# Nanobody variants against the thioesterase YigI

Target, medium/long-chain acyl-CoA thioesterase YigI: MVPMHKAQDPHFVERVRASFARQPAMVLIGASMPVVEAGYTEIHLPHKPHITQQHGYIHGGVVGMIADSAAGYAASTLTAHETGVLTVEYKLNLLAPAEGQLLIAEGSVVRYGRTLIVTRAEVLAVKHGKKTLCALMQQTIMAVHGKKEKAPQDPLEERQTWNIRA

Starting nanobody, numbered sequentially: QVQLQESGGGLVQAGGSLRLSCAVSGITVSTNAMYWYRQAPGKQRELVAIIQTNGNTYYADSAKGRFTISRDNTKNTVYLQMDNLKPEDTAVYYCNAYRRRRDYWGQGTQVTVSS

A model of the two together, with the target as the first chain:
Amino acid sequence: MVPMHKAQDPHFVERVRASFARQPAMVLIGASMPVVEAGYTEIHLPHKPHITQQHGYIHGGVVGMIADSAAGYAASTLTAHETGVLTVEYKLNLLAPAEGQLLIAEGSVVRYGRTLIVTRAEVLAVKHGKKTLCALMQQTIMAVHGKKEKAPQDPLEERQTWNIRA
Amino acid sequence: QVQLQESGGGLVQAGGSLRLSCAVSGITVSTNAMYWYRQAPGKQRELVAIIQTNGNTYYADSAKGRFTISRDNTKNTVYLQMDNLKPEDTAVYYCNAYRRRRDYWGQGTQVTVSS
Repeated sequence: MVPMHKAQDPHFVERVRASFARQPAMVLIGASMPVVEAGYTEIHLPHKPHITQQHGYIHGGVVGMIADSAAGYAASTLTAHETGVLTVEYKLNLLAPAEGQLLIAEGSVVRYGRTLIVTRAEVLAVKHGKKTLCALMQQTIMAVHGKKEKAPQDPLEERQTWNIRA
Repeated sequence: QVQLQESGGGLVQAGGSLRLSCAVSGITVSTNAMYWYRQAPGKQRELVAIIQTNGNTYYADSAKGRFTISRDNTKNTVYLQMDNLKPEDTAVYYCNAYRRRRDYWGQGTQVTVSS
């Protein structure tokens, strides 16, 4: 059951979709975000060999990536245009193997506060068209007022003097 | 109402080709991930191909190099081009979308590959 929420930014769908399209981690793993609604998102991730752990299930870290992003973008759908979101913490419970052909992360806002936003993500493993809950996340997000998400820049041109290794 | 209608199935000899179509209404193929599944008699349904909202594609190992998923946004239609067909490809092929916690399935189209 998706809670009913009202977005502050009338253009939140375009803003959130653009942000997702710019996230290199989501591009790397091959995820898409077909659903963007006020307080609710869905991220779909096909199974690929390059994101699996040693037994062929999707790596628990990758499960966490799509849960974190789905819950985070769910919060972002409710913020004002100039307000950013930062993940403060989350707890991820891996409830069943992430097996099958596809994962679907369903992110939703539990409570929207001025400073803190509590979100949840449920991750479904799709095998033979049947869906099984394989992970659950509760996430705390901080609203950061006056922060604007940057458009992509050439990272090599700007970041050559700050080589991040760890 | 969301509706998915598959067509283009039939009987073909091994090595032949078929192009399946999925006519979609109620949702837009360019803003949804769209799926092809298949189910052979007595077997579990299996994912064949995905076309994601950004146009990226995924193929099951059994389909790689032989099948191509595509879409026509002006006709709101998804296609599955199947080349070099094998008897093992004999199945009912289903078009599918999942959106807002709901599954949408077409009724399927039969593909039969004779040896």

Every structure and binding outcome here is a computed prediction, not a measurement.

## Tyr98Arg

Q: What does Tyr98Arg do in the binder's CDR3?

A: The variant is predicted to bind far more weakly. Tyrosine lies against the target's strand residues Glu42, His44, Ile104 and Lys131 and hydrogen-bonds to Glu106. With arginine, no reliable complex emerges, suggesting that a flexible cation cannot substitute for the ring.

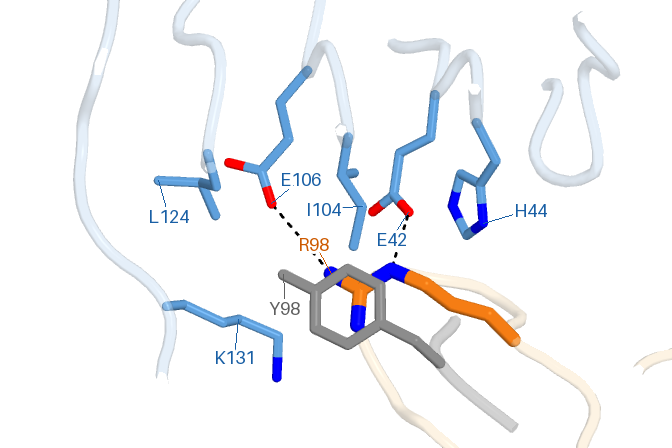
Tyr98Arg (old side chain gray, new orange) beside target residues (blue) including Glu42, His44 and Glu106. Each close-up shows one of several predicted models, with close polar atoms joined by dashes; the text goes by what most predictions agree on, which may be fewer bonds.

## Asn32Ser

Q: How does Asn32Ser in CDR1 fare?

A: Predicted binding is much tighter, making this the running best. Both side chains merely graze target Pro34, while the binder's framework Tyr37 gains contact with target Gly129. These small differences leave the large gain unexplained.

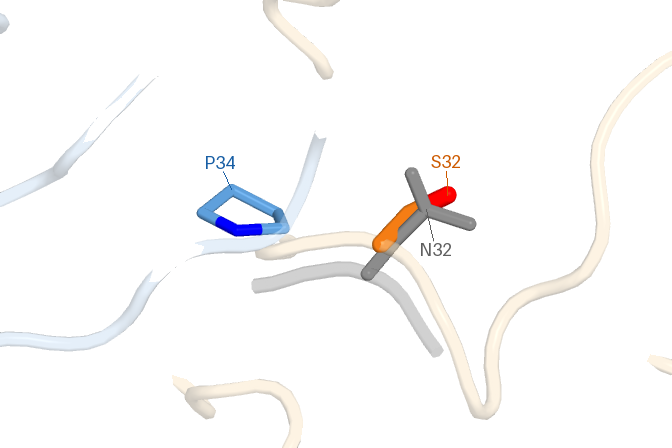
Asn32Ser near target Pro34.

## Thr31Phe

Q: What follows from Thr31Phe next door?

A: It is predicted to bind much more weakly. Threonine brushes target Pro34, whereas phenylalanine finds no lasting contact. The bulky ring may disturb the loop's placement.

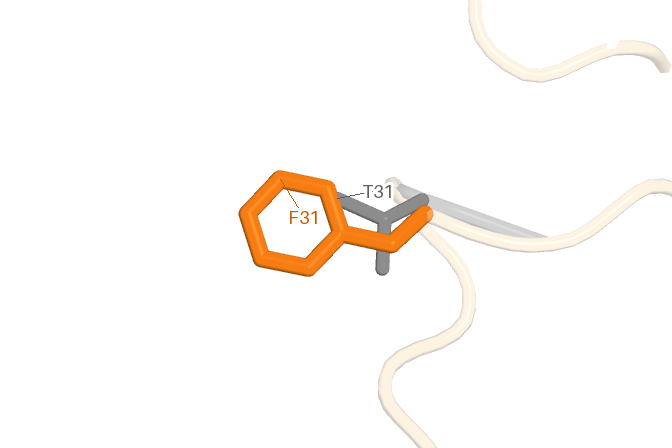
Thr31Phe, with the old binder laid onto the new pose and no target residue close enough to draw.

## Thr53Ser

Q: What is the effect of Thr53Ser in CDR2?

A: This variant is predicted to bind more tightly and becomes the running best. Either residue rests on target Pro34, so the contacts do not reveal why shedding a methyl group helps.

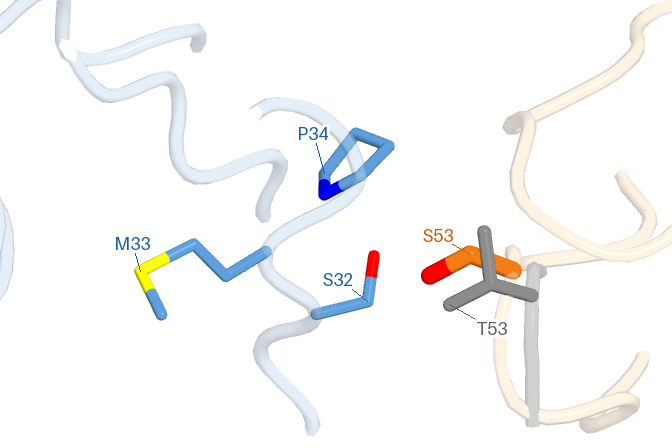
Thr53Ser beside target Ser32, Met33 and Pro34.

## Thr31Asn, Tyr58Gln and Arg101Lys

Q: How do Thr31Asn, Tyr58Gln and Arg101Lys, spread across the CDRs, fare together?

A: They are predicted to bind more tightly as a set, and all enter the running best. Asn31 hydrogen-bonds to the target's helical Arg17, which threonine only skimmed. Tyr58 leaned on target Pro46 and Lys48; glutamine hydrogen-bonds to Lys48 and the His47 backbone. Lys101 keeps arginine's contacts, including a salt bridge to target Glu106, and adds one to Glu122. The extra polar pairing may help, but this variant cannot apportion credit.

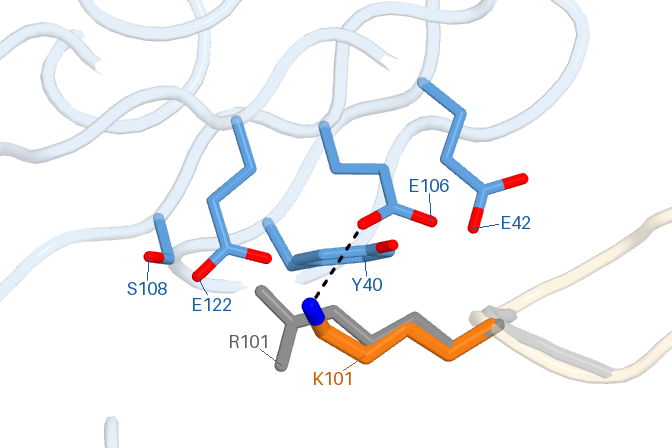
Arg101Lys among target Tyr40, Glu42, Glu106 and Glu122.

## Asn31Thr

Q: What if Asn31Thr restores the original CDR1 residue?

A: Predicted binding is about the same, and the running best keeps asparagine. Threonine rests against target Arg17 without the hydrogen bond. The preceding gain therefore probably comes from Gln58, Lys101 or both.

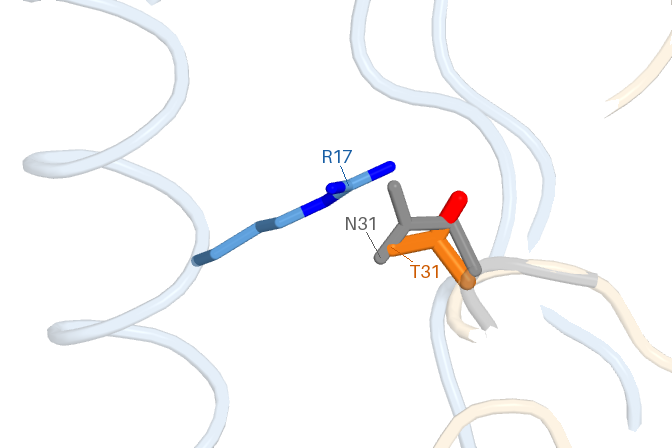
Asn31Thr beside target Arg17.

## Ser32Phe, Ser53Val and Tyr98His

Q: What comes of combining Ser32Phe, Ser53Val and Tyr98His, one per CDR?

A: The combination is predicted to bind far more weakly. Previously the serines lay by target Pro34, and Tyr98 spanned the strands, reaching Leu124; now no dependable binding arrangement appears. Crowding near Pro34 or losing tyrosine could be responsible, but the replacements cannot be judged separately.

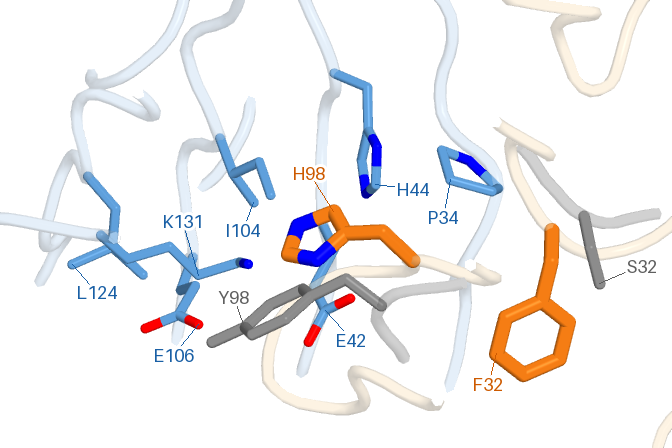
Tyr98His and Ser32Phe, with the variant laid onto the earlier design's pose, near target Pro34, His44 and Glu106.

## Lys101Tyr

Q: How does CDR3 respond to Lys101Tyr?

A: Much weaker binding is predicted. Tyrosine still touches target Tyr40 and Glu106, but loses the salt bridges to Glu106 and Glu122 and the backbone hydrogen bond to Glu42. Binder Tyr35 and Tyr98 also stop packing against target His44. This acidic patch seems to need a positive partner.

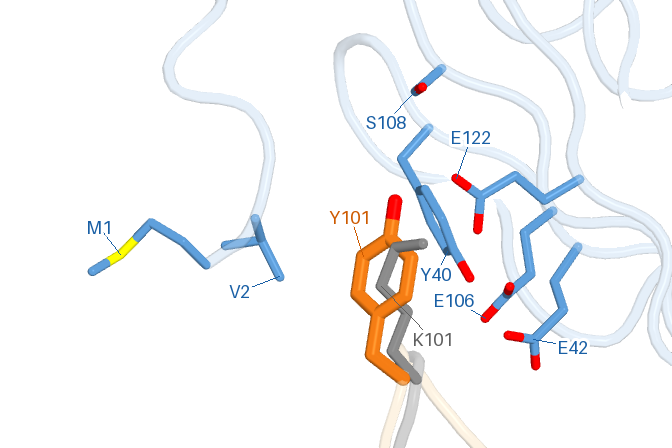
Lys101Tyr near target Tyr40, Glu42, Glu106 and Glu122.

## Tyr98Lys

Q: Where does Tyr98Lys in CDR3 lead?

A: It is predicted to bind far more weakly. Lysine trades tyrosine's broad footprint for contact with target Leu102. Binder Ala33 and Tyr35 lose their packing against target His44, and binder Lys101 its salt bridge to Glu106. The ring apparently helps seat the surrounding interface.

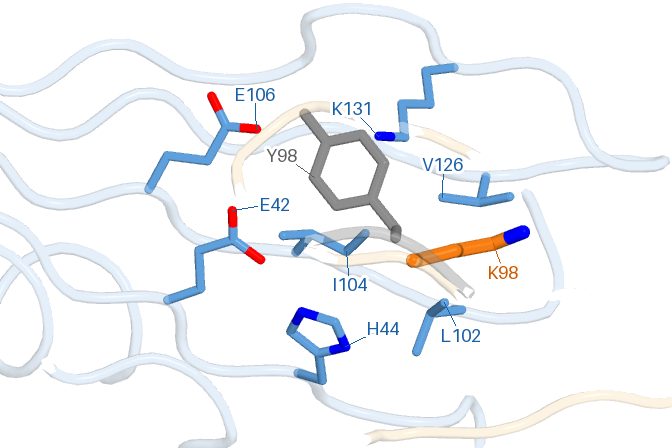
Tyr98Lys near target His44, Leu102, Ile104 and Glu106.

## Tyr35Trp

Q: What happens with Tyr35Trp in CDR1?

A: Binding is predicted to be much weaker. Tryptophan retains tyrosine's contact with target Leu102, but neither its hydrogen bond nor its packing with His44. Although binder Tyr37 gains target His128, binder Ala33, Ile50 and Gln52 lose contacts with His44, Pro46 and Gly30, respectively. The larger ring, lacking a hydroxyl, probably shifts the nanobody.

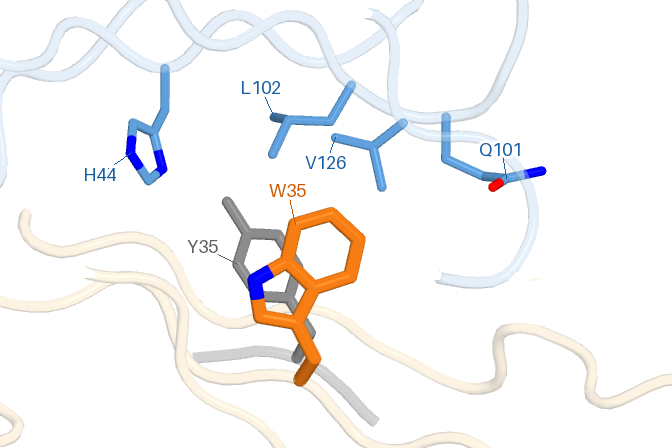
Tyr35Trp beside target His44 and Leu102.

## Arg100Lys

Q: What does Arg100Lys do in CDR3?

A: Predicted binding is essentially unchanged, so arginine stays. Lysine preserves the salt bridge to target Glu37 and the backbone hydrogen bond to Glu42, and adds contact with Val35. Either positive side chain seems to serve.

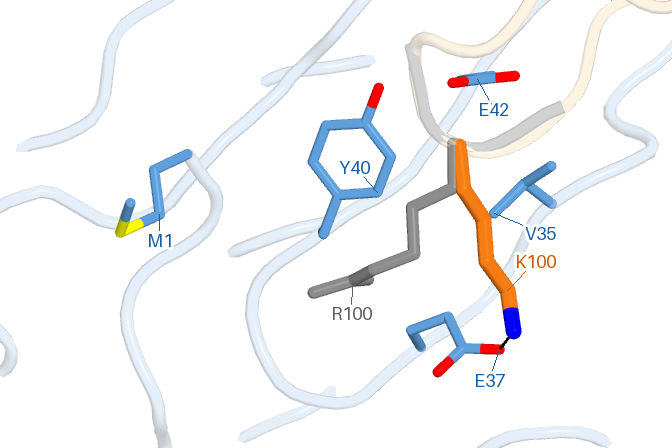
Arg100Lys near target Val35, Glu37 and Glu42.

## Tyr98Glu

Q: How does a negative charge in CDR3, Tyr98Glu, fare?

A: The variant is predicted to bind far more weakly. Tyrosine's packing and hydrogen bond give way to a complex that cannot be modelled reliably. Besides lacking the ring, glutamate may be repelled by target Glu42 and Glu106.

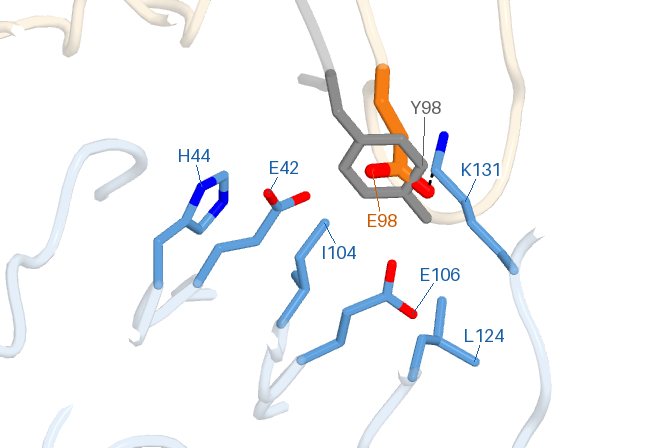
Tyr98Glu among target Glu42, Glu106 and Lys131.

## Tyr98Asp

Q: And the shorter acid, Tyr98Asp?

A: Again the prediction is much weaker binding, with no trustworthy placement. Aspartate is too short to cover tyrosine's span across the target strands. Since both charge signs fare poorly, losing the ring is the likelier common cause.

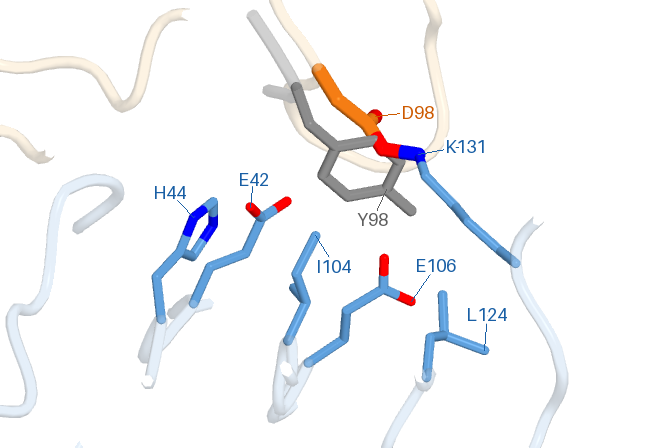
Tyr98Asp among target His44, Ile104 and Glu106.

## Asn31Gly

Q: What if Asn31Gly removes a CDR1 side chain altogether?

A: Predicted binding stays about level, and asparagine remains. Glycine gives up the hydrogen bond to target Arg17 and just brushes Pro34, while binder Ser53 gains a hydrogen bond to target Ser32. The Arg17 bond again looks dispensable.

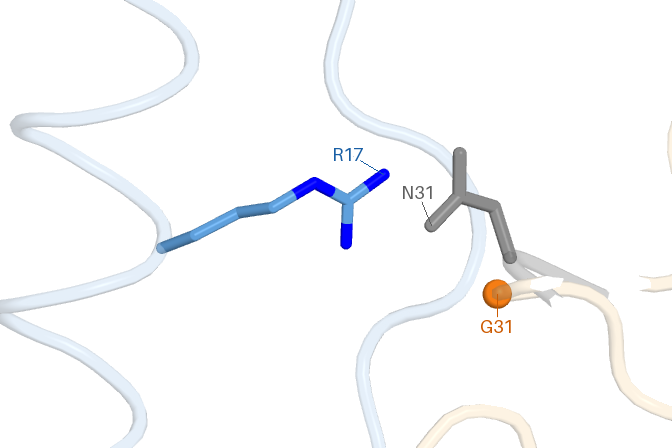
Asn31Gly near target Arg17.

## Ala33Val

Q: What results from Ala33Val in CDR1?

A: It is predicted to bind much more weakly. Valine keeps alanine's contact with target His44 and reaches Pro34, and binder Gln52 gains a hydrogen bond to the target's Ser32 backbone. However, binder Lys101 loses its salt bridges to Glu106 and Glu122. The added bulk may nudge CDR3 out of position.

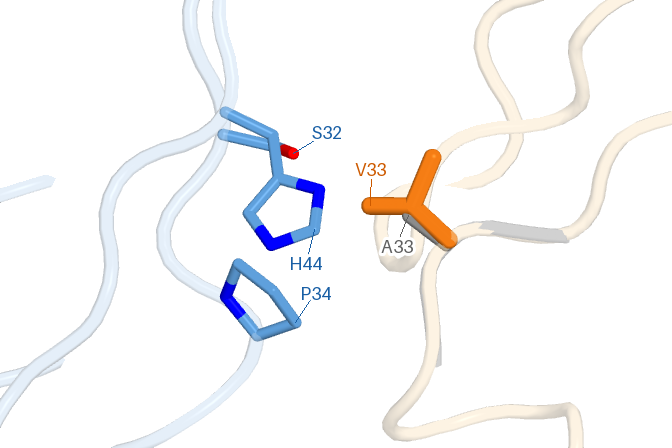
Ala33Val beside target Ser32, Pro34 and His44.

## Lys101Val

Q: What does Lys101Val mean for CDR3?

A: Far weaker binding is predicted. Short, uncharged valine only skims target Tyr40, Glu42 and Glu106, forfeiting lysine's salt bridges and backbone hydrogen bond. Binder Tyr35 also stops packing against target His44. As with tyrosine here, the missing charge is a likely cause.

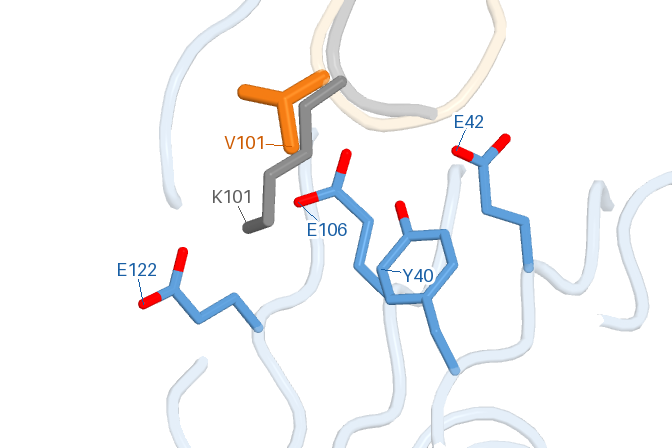
Lys101Val near target Tyr40, Glu42, Glu106 and Glu122.

## The resulting design

The best design carries Thr31Asn, Asn32Ser, Thr53Ser, Tyr58Gln and Arg101Lys. It is predicted to bind far more tightly than the starting nanobody, with a confidently modelled interface.

Final sequence: QVQLQESGGGLVQAGGSLRLSCAVSGITVSNSAMYWYRQAPGKQRELVAIIQSNGNTQYADSAKGRFTISRDNTKNTVYLQMDNLKPEDTAVYYCNAYRRKRDYWGQGTQVTVSS

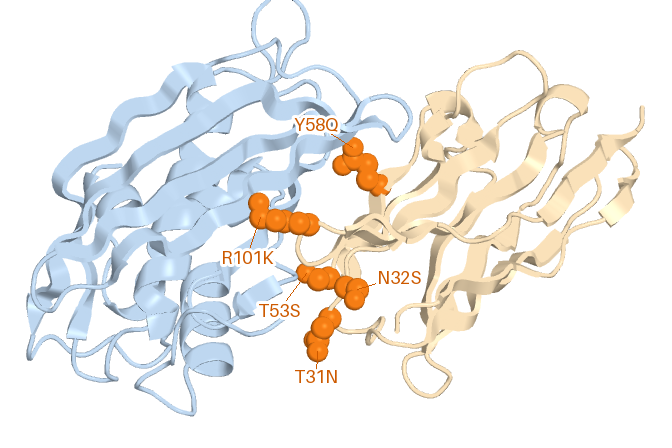
The whole final complex, target pale blue and binder pale orange, with side chains that differ from the start as orange spheres.

## What YigI wants from a binder

The predictions favor tyrosine at binder position 98, spanning the target's strands and hydrogen-bonding to Glu106, and at 35, engaging His44. They favor a long, positive side chain at 101 for target Glu106 and Glu122, while arginine or lysine at 100 suits Glu37.

Small binder residues do best near target Pro34 and His44: serine at 32 and 53, alanine at 33. Gln58 offers hydrogen bonds to the target's His47–Lys48 loop, though its individual benefit is untested. Binder position 31 accepts asparagine, threonine or glycine.

The predictions argue against charge at binder position 98, uncharged replacements at 101, and extra bulk at 31, 33 or 35.